User: A tryptophan in a loop marks one end of the site on this target, a lipoprotein from Pseudomonadota. I have a 71-residue minibinder for it.

Target sequence: MKKITKILIVTVSLMASCSSMADWKPYKTVTLEGHLNTIPGGRVFTETTVASGVYRFRIDPDSVGIDYAAGQAGNTRSKSAALMVYDRTSTADKTAAVSYYGLNGDGLQASAIIHAFPQTGGFGLYLQDWQRTDNSGTVNVIIEKWQD

Starting binder: MTLEELKKAVNEKLAEVEDDNLPDIFAEAFFLIFQFFKDRGLNAPPEVFKVKGKKPYNISDKIEKAYESLQ

The predicted pose of the binder on its target:
């Protein structure tokens, strides 16, 4: 009887201690398509009303990758993307602050970008290549928000 | 393309910015800069891809300083 009561008390204490941890929570996963999201000529994936907070952008390592070489045998697919973050006013001044970052998900050089929006902001995600029409495949960008 | 032609093309592209096309226009303007440096075997420094302020956006001095610093 005494041993069972002690085990139960310890278990409850441990569970209560774990409940307060801050963490990265899922926000969105964006799929970029080699044919559609390559600049110039394609479209930037955009979100224009991003709430204030701290966000992490990274390439999903399980992405298929983009084939920029029209499916030629032996080609390595790219798991890279461009991230643009920006603030702008929707009012008369057209004030902007815009920054570009490279996201790399290839091998040992995989990277993440952490950006803090102090107020409502936006981001764009895209691919870069001169010849868009023969591109195929996808890259997934994982976006997470820091939650206290 | 010459440096002067790059500066003109970039600023003309940035003049097209509106509320509904900002990411697309900046992506194309930045691609012009990226490609100009890449064609010459150079890496454009990050500063050239940071733009702050009101329209009209003019980054000619940033482009020129970046290019000249790598000569």
């Amino acid at each position: 009887m005494k041993k069972i009561t002690k085990i139960l008390i310890v278990t409850v204490s441990l569970m209560a201690s774990c409940s307060s941890m801050a963490d990265w929570k899922p926000y969105k996963t964006v799929t970029l398509e080699g044919h559609l999201n390559t600049i110039p000529g394609g479209r930037v994936f955009t979100e224009t009303t991003v709430a204030s907070g701290v966000y992490r952008f990274r390439i999903d390592p399980d992405s298929v990758g983009i084939d920029y070489a029209a499916g030629q045998a032996g080609n390595t697919r790219s798991k890279s993307a461009a991230l643009m973050v920006y603030d702008r006013t929707s009012t008369a001044d057209k004030t902007a602050a815009v920054s570009y970052y490279g996201l790399n998900g290839d091998g040992l050089q995989a990277s993440a970008i952490i950006h803090a929006f102090p107020q409502t902001g936006g981001f764009g995600l895209y691919l870069q290549d001169w010849q868009r029409t023969d591109n195929s495949g996808t890259v997934n960008v994982i976006i997470e928000k820091w939650q206290d | 393309m010459t440096l002067e032609e790059l500066k003109k093309a970039v600023n003309e592209k940035l003049a097209e910015v509106e509320d509904d096309n900002l990411p697309d226009i900046f992506a194309e303007a930045f691609f012009l800069i990226f490609q100009f440096f890449k064609d010459r075997g150079l890496n454009a420094p990050p500063e050239v891809f940071k733009v702050k302020g009101k329209k009209p956006y003019n980054i000619s001095d940033k482009i020129e300083k970046a290019y000249e610093s790598l000569q």

How do they fit together?

Model: The binder's second helix lies across the target's strands and neighbouring loops, reaching that tryptophan, Trp130. A short binder strand pairs with the target's backbone at Val98. All structures and binding changes here are computed, not measured. Each mutant is compared with the baseline, the best binder so far.

User: Does the Asp24Glu mutant lose affinity for the target?

Model: No, it is predicted to gain a great deal. Asp24, on the second helix, only grazes target Val44. Glutamate, one carbon longer, hydrogen-bonds to the Val44 backbone and lies against Val44 and Ile39, so reach seems to matter. Binder Glu28 and Leu32 also gain contact with target Pro40 and Trp130, respectively. This becomes the baseline.

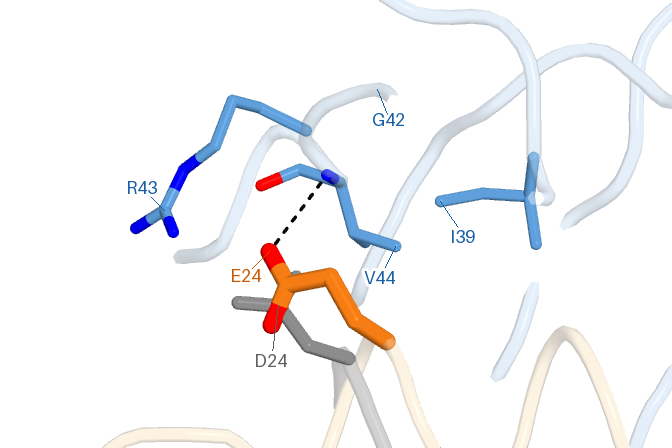
Asp24Glu near target Ile39 and Val44, with the old side chain gray, the new one orange and target residues blue. The close-ups each come from a single predicted structure, whose polar contacts are dashed; the text goes by what most predictions agree on, which may be fewer bonds.

User: If Glu24Phe were built, would it beat the baseline?

Model: Probably not; it is expected to fall short. The ring touches target Val44 but cannot hydrogen-bond to its backbone, and the Ile39 contact goes. So do the contacts that binder Glu28 and Leu32 had gained.

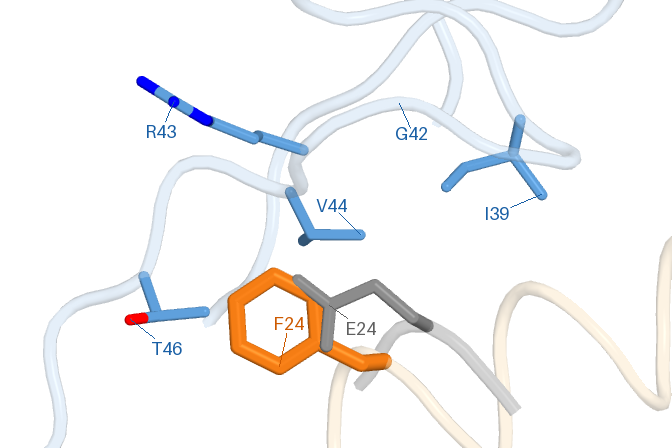
Glu24Phe near target Ile39, Val44 and Thr46.

User: Is Lys52Met a gain-of-affinity mutation?

Model: No, predicted affinity is about unchanged. On the binder's strand, methionine rests on target Ala97, which lysine only brushes, but that small hydrophobic contact apparently adds little. Lys52 stays.

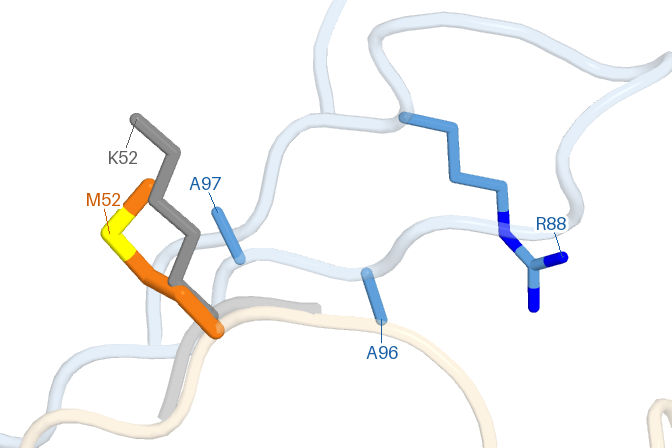
Lys52Met near target Ala96 and Ala97.

User: Is the effect of Phe34Gln positive, negative or null?

Model: Positive, by prediction. Phe34, on the second helix, hardly meets target Tyr100 and Gln128. Glutamine lies against Tyr100 and hydrogen-bonds to both, suggesting that this spot suits an amide better than a nonpolar ring. It joins the baseline.

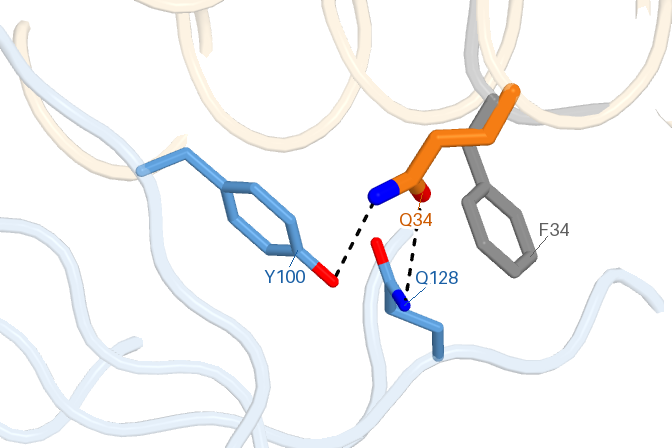
Phe34Gln beside target Tyr100 and Gln128.

User: After Lys52Ser, how well does the binder bind?

Model: Probably about as well as before. In this baseline lysine touches target Ala97, and so does serine, so length and charge seem dispensable. The baseline is unchanged.

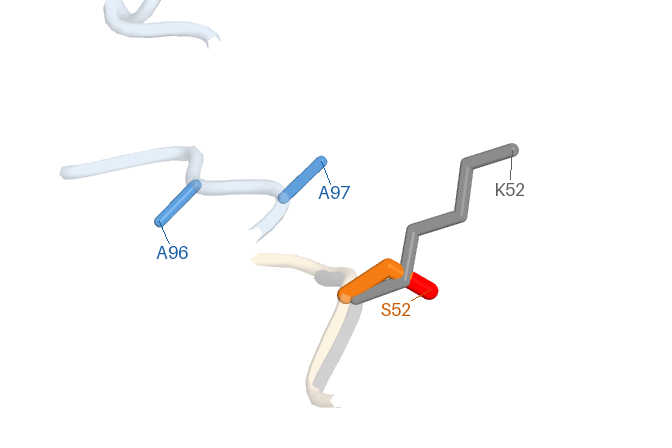
Lys52Ser beside target Ala96 and Ala97.

User: Does Tyr57Asn lose affinity?

Model: Yes, a loss is predicted. Tyr57, in a binder loop, lightly touches target Lys94 and Ala96, while the shorter asparagine makes no lasting contact. Binder Lys54 also leaves target Thr95, and Pro23 leaves target Tyr86. The ring may help position its loop.

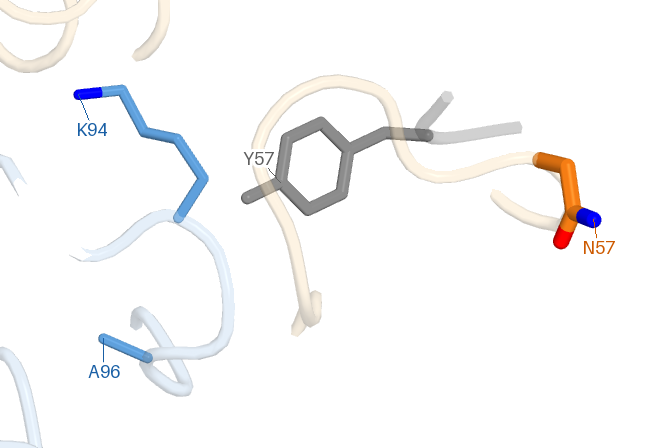
Tyr57Asn near target Lys94 and Ala96.

User: Would Phe30Arg, if made, outdo the baseline?

Model: Probably not; it is predicted to fall far short. Phe30, midway along the second helix, covers target Met84, Val98 and Tyr100. Arginine keeps Tyr100 and hydrogen-bonds to target Tyr126 and Gln128, but abandons Met84 and Val98. Binder Gln34 also loses its bond to Tyr100. The new polar contacts apparently cannot replace hydrophobic cover.

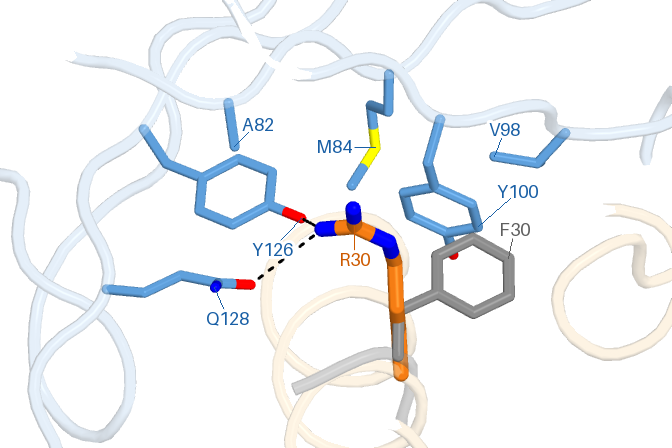
Phe30Arg among target Met84, Val98, Tyr100, Tyr126 and Gln128.

User: Does Ala27Gly bring a gain in affinity?

Model: No, computed affinity stays about level. Alanine's methyl group, a helical turn before Phe30, sits against target Ile39 and Tyr126. Glycine only skims them, so that packing seems to contribute little. Ala27 stays.

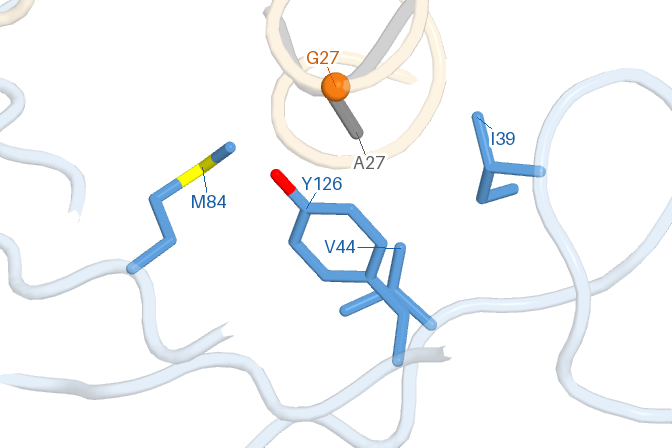
Ala27Gly near target Ile39, Met84 and Tyr126.

User: Is Ala27Ile/Glu28Ile positive, negative or null?

Model: Strongly negative, in the prediction. Ile27 now reaches target Val44, Met84, Gly124 and Tyr126, while Ile28 gives up target Pro40. Binder Glu24 loses Ile39 and its bond to the Val44 backbone. Added bulk may shift the helix, though neither mutation can be blamed alone.

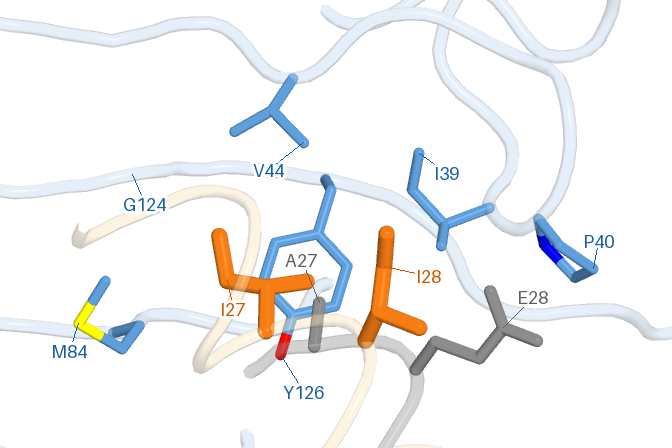
Ala27Ile/Glu28Ile near target Ile39, Pro40, Val44, Met84 and Tyr126.

User: How well does it bind after Glu28Leu/Phe31Ile?

Model: Probably much less well. Leu28 keeps target Pro40. Phe31 spans target Pro40, Gln128, Asp129 and Trp130, whereas the smaller isoleucine picks up Ile39 but misses Asp129 and Trp130. Binder Glu24 again loses its hydrogen bond. Removing the ring is a plausible cause, but the two mutations are not separated.

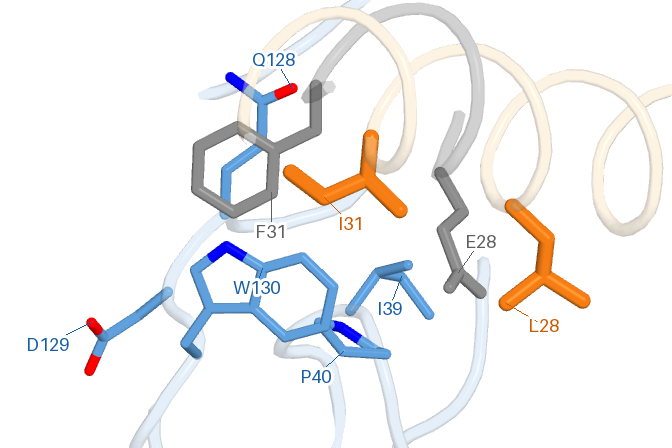
Glu28Leu/Phe31Ile near target Ile39, Pro40, Gln128 and Trp130.

User: Does Phe30His cost affinity?

Model: Yes, affinity is predicted to drop. Histidine keeps target Tyr100 but, like arginine, loses Met84 and Val98. The hydrogen bonds from binder Gln34 and the Phe49 backbone to Tyr100 go too. A smaller, more polar ring seems insufficient for this patch.

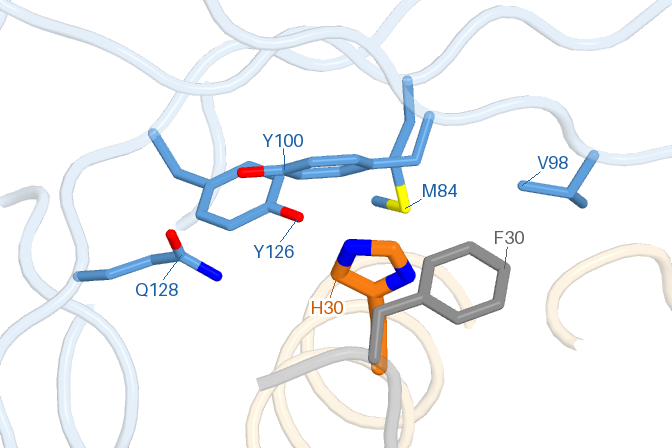
Phe30His among target Met84, Val98 and Tyr100.

User: Assuming Glu24Ile were built, would it beat the baseline?

Model: Probably not; it is expected to trail by a long way. Like phenylalanine, isoleucine touches target Val44 but loses the backbone bond and Ile39. Farther along the helix, binder Leu32 and Gln35 release target Trp130. Position 24 seems to need both reach and a hydrogen-bonding tip.

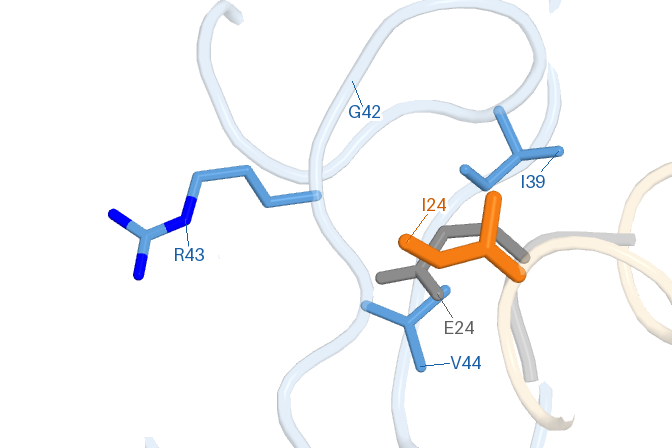
Glu24Ile near target Ile39 and Val44.

User: Is Gln34Tyr a gain-of-affinity mutation?

Model: No, it reduces predicted affinity. Glutamine's hydrogen bonds to target Tyr100 and Gln128 disappear, and tyrosine scarcely reaches either, much like the original phenylalanine. A hydroxyl on a rigid ring apparently cannot stand in for the flexible amide.

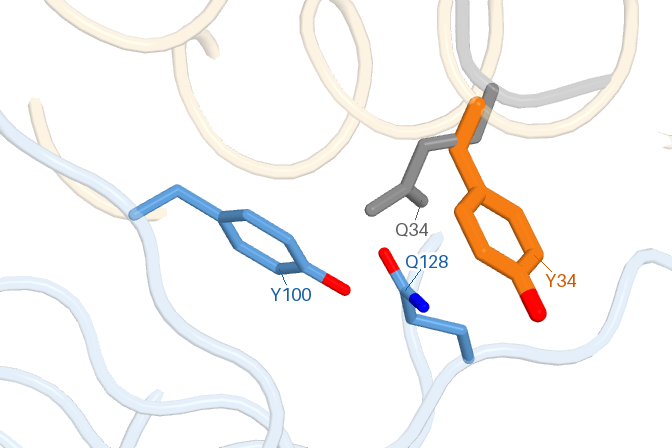
Gln34Tyr beside target Tyr100 and Gln128.

User: Is the effect of Leu32Tyr positive, negative or null?

Model: Negative, as modelled. Both side chains lean on target Trp130 from the second helix, so the contacts do not explain the drop. Leu32 stays.

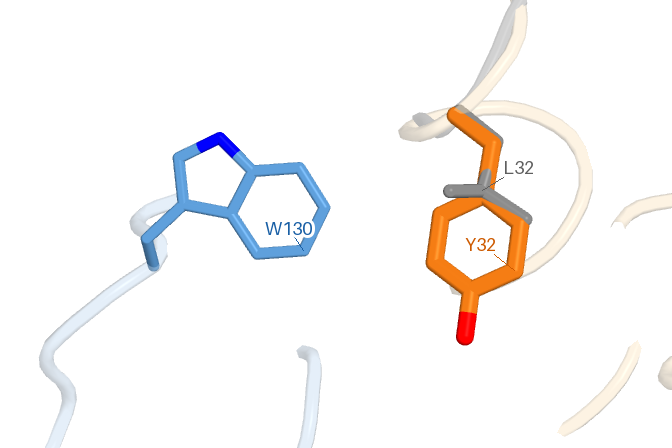
Leu32Tyr beside target Trp130.

User: After Leu6Phe/Lys52Ser, how well does it bind?

Model: Probably better than before. Position 6, on the first helix, has no stable target contact either way, and Ser52 touches target Ala97 as lysine does. Lys52Ser alone makes little difference, which points to Leu6Phe or the combination, but the contacts offer no explanation. Both mutations enter the baseline.

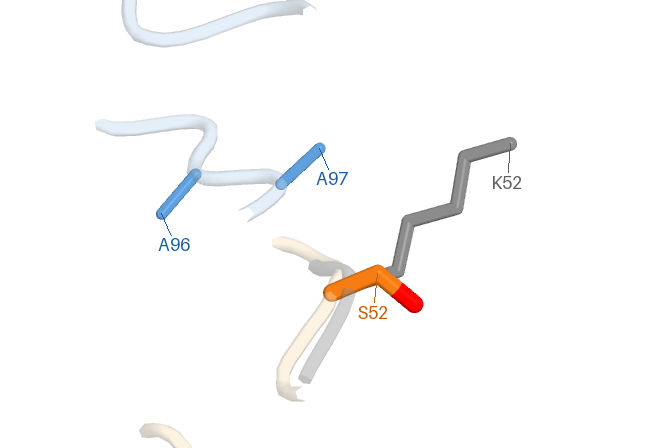
The Lys52Ser part of Leu6Phe/Lys52Ser, beside target Ala96 and Ala97.

User: Does Phe49Met lose affinity?

Model: No, affinity is predicted to hold about steady. In the loop before the binder's strand, methionine keeps both the packing against target Tyr100 and the backbone hydrogen bond to it, so a ring seems optional. Phe49 stays.

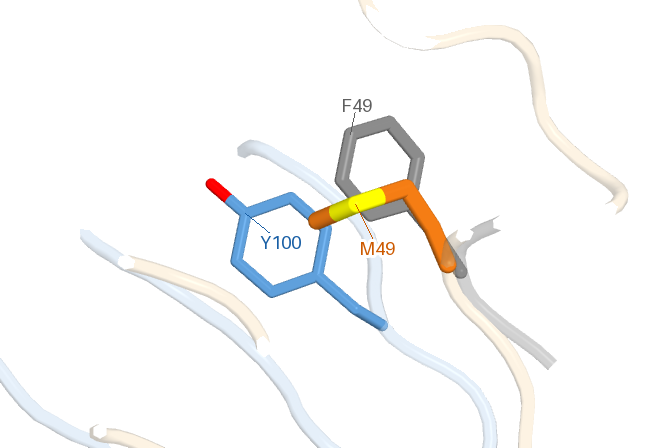
Phe49Met beside target Tyr100.

User: Would Ser52Thr, if built, beat the baseline?

Model: Probably not; they are expected to be even. Threonine touches target Ala97 just as serine does, in keeping with a tolerant position. Ser52 stays.

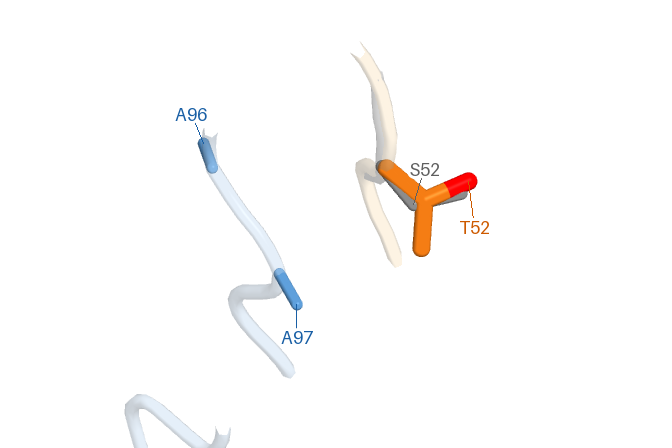
Ser52Thr beside target Ala96 and Ala97.

User: Does Val51Glu improve affinity?

Model: No, predicted affinity falls sharply. This strand residue keeps its backbone hydrogen bond to target Val98, and the only contact lost is between binder Pro23 and target Thr46. That hardly explains so large a drop; a charge beside the hydrophobic patch may be costly.

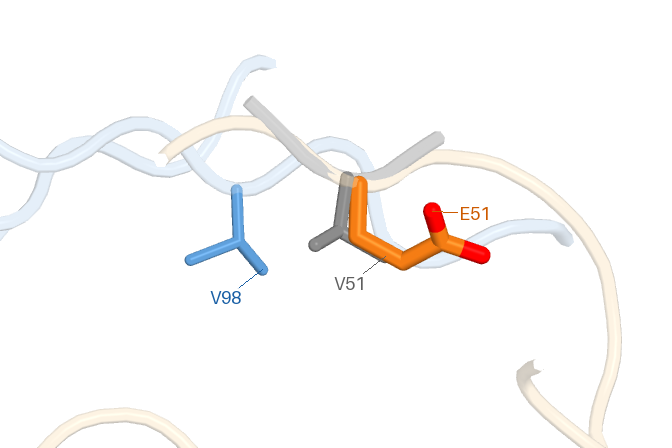
Val51Glu beside target Val98.

User: And Val51Trp: positive, negative or null?

Model: Essentially null, by prediction. Tryptophan keeps the backbone bond to target Val98 and adds packing on Ala96. Binder Glu24 gains a salt bridge to target Arg43, and Lys55 a backbone bond to target Lys94, without net benefit. Position 51 seems to accept bulk more readily than negative charge. Val51 stays.

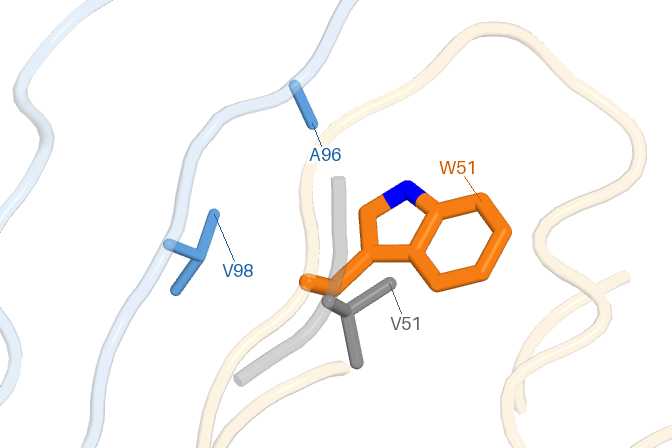
Val51Trp beside target Ala96 and Val98.

User: Which design is best overall?

Model: Leu6Phe/Asp24Glu/Phe34Gln/Lys52Ser, which is predicted to bind far better than the starting design, with a confidently modelled interface.

Final binder: MTLEEFKKAVNEKLAEVEDDNLPEIFAEAFFLIQQFFKDRGLNAPPEVFKVSGKKPYNISDKIEKAYESLQ

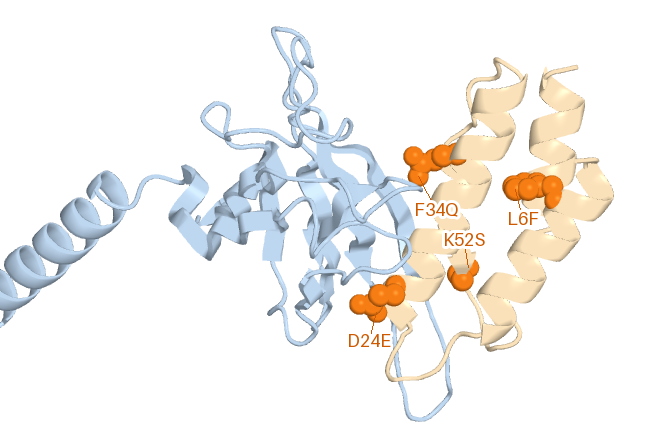
The final complex, with the target pale blue, the binder pale orange and the side chains that differ from the start as orange spheres.

User: What does this target want from a binder?

Model: The predictions favor a hydrophobic helix face with well-placed hydrogen bonds on either side. At its centre, binder Phe26 and Phe30 cover target Met84 and Val98, while Phe31 spans the target loops from Pro40 to Trp130. Glutamate at binder position 24 reaches the backbone of target Val44, and glutamine at 34 bonds to target Tyr100 and Gln128.

Beside the helix, binder positions 49, 51 and 53 pair through their backbones with target Tyr100, Val98 and Ala96. Nonpolar side chains suit 49 and 51, and 52 tolerates variety. The predictions also favor keeping binder Leu32 and Tyr57, and a small residue at 27, though bulk there is tested only alongside another mutation.

They disfavor polar replacements at 30, hydrophobic ones at 24, aromatic rings at 34 and a negative charge at 51. Extra contacts alone do not reliably raise predicted affinity, particularly when existing packing or hydrogen bonds are given up for them.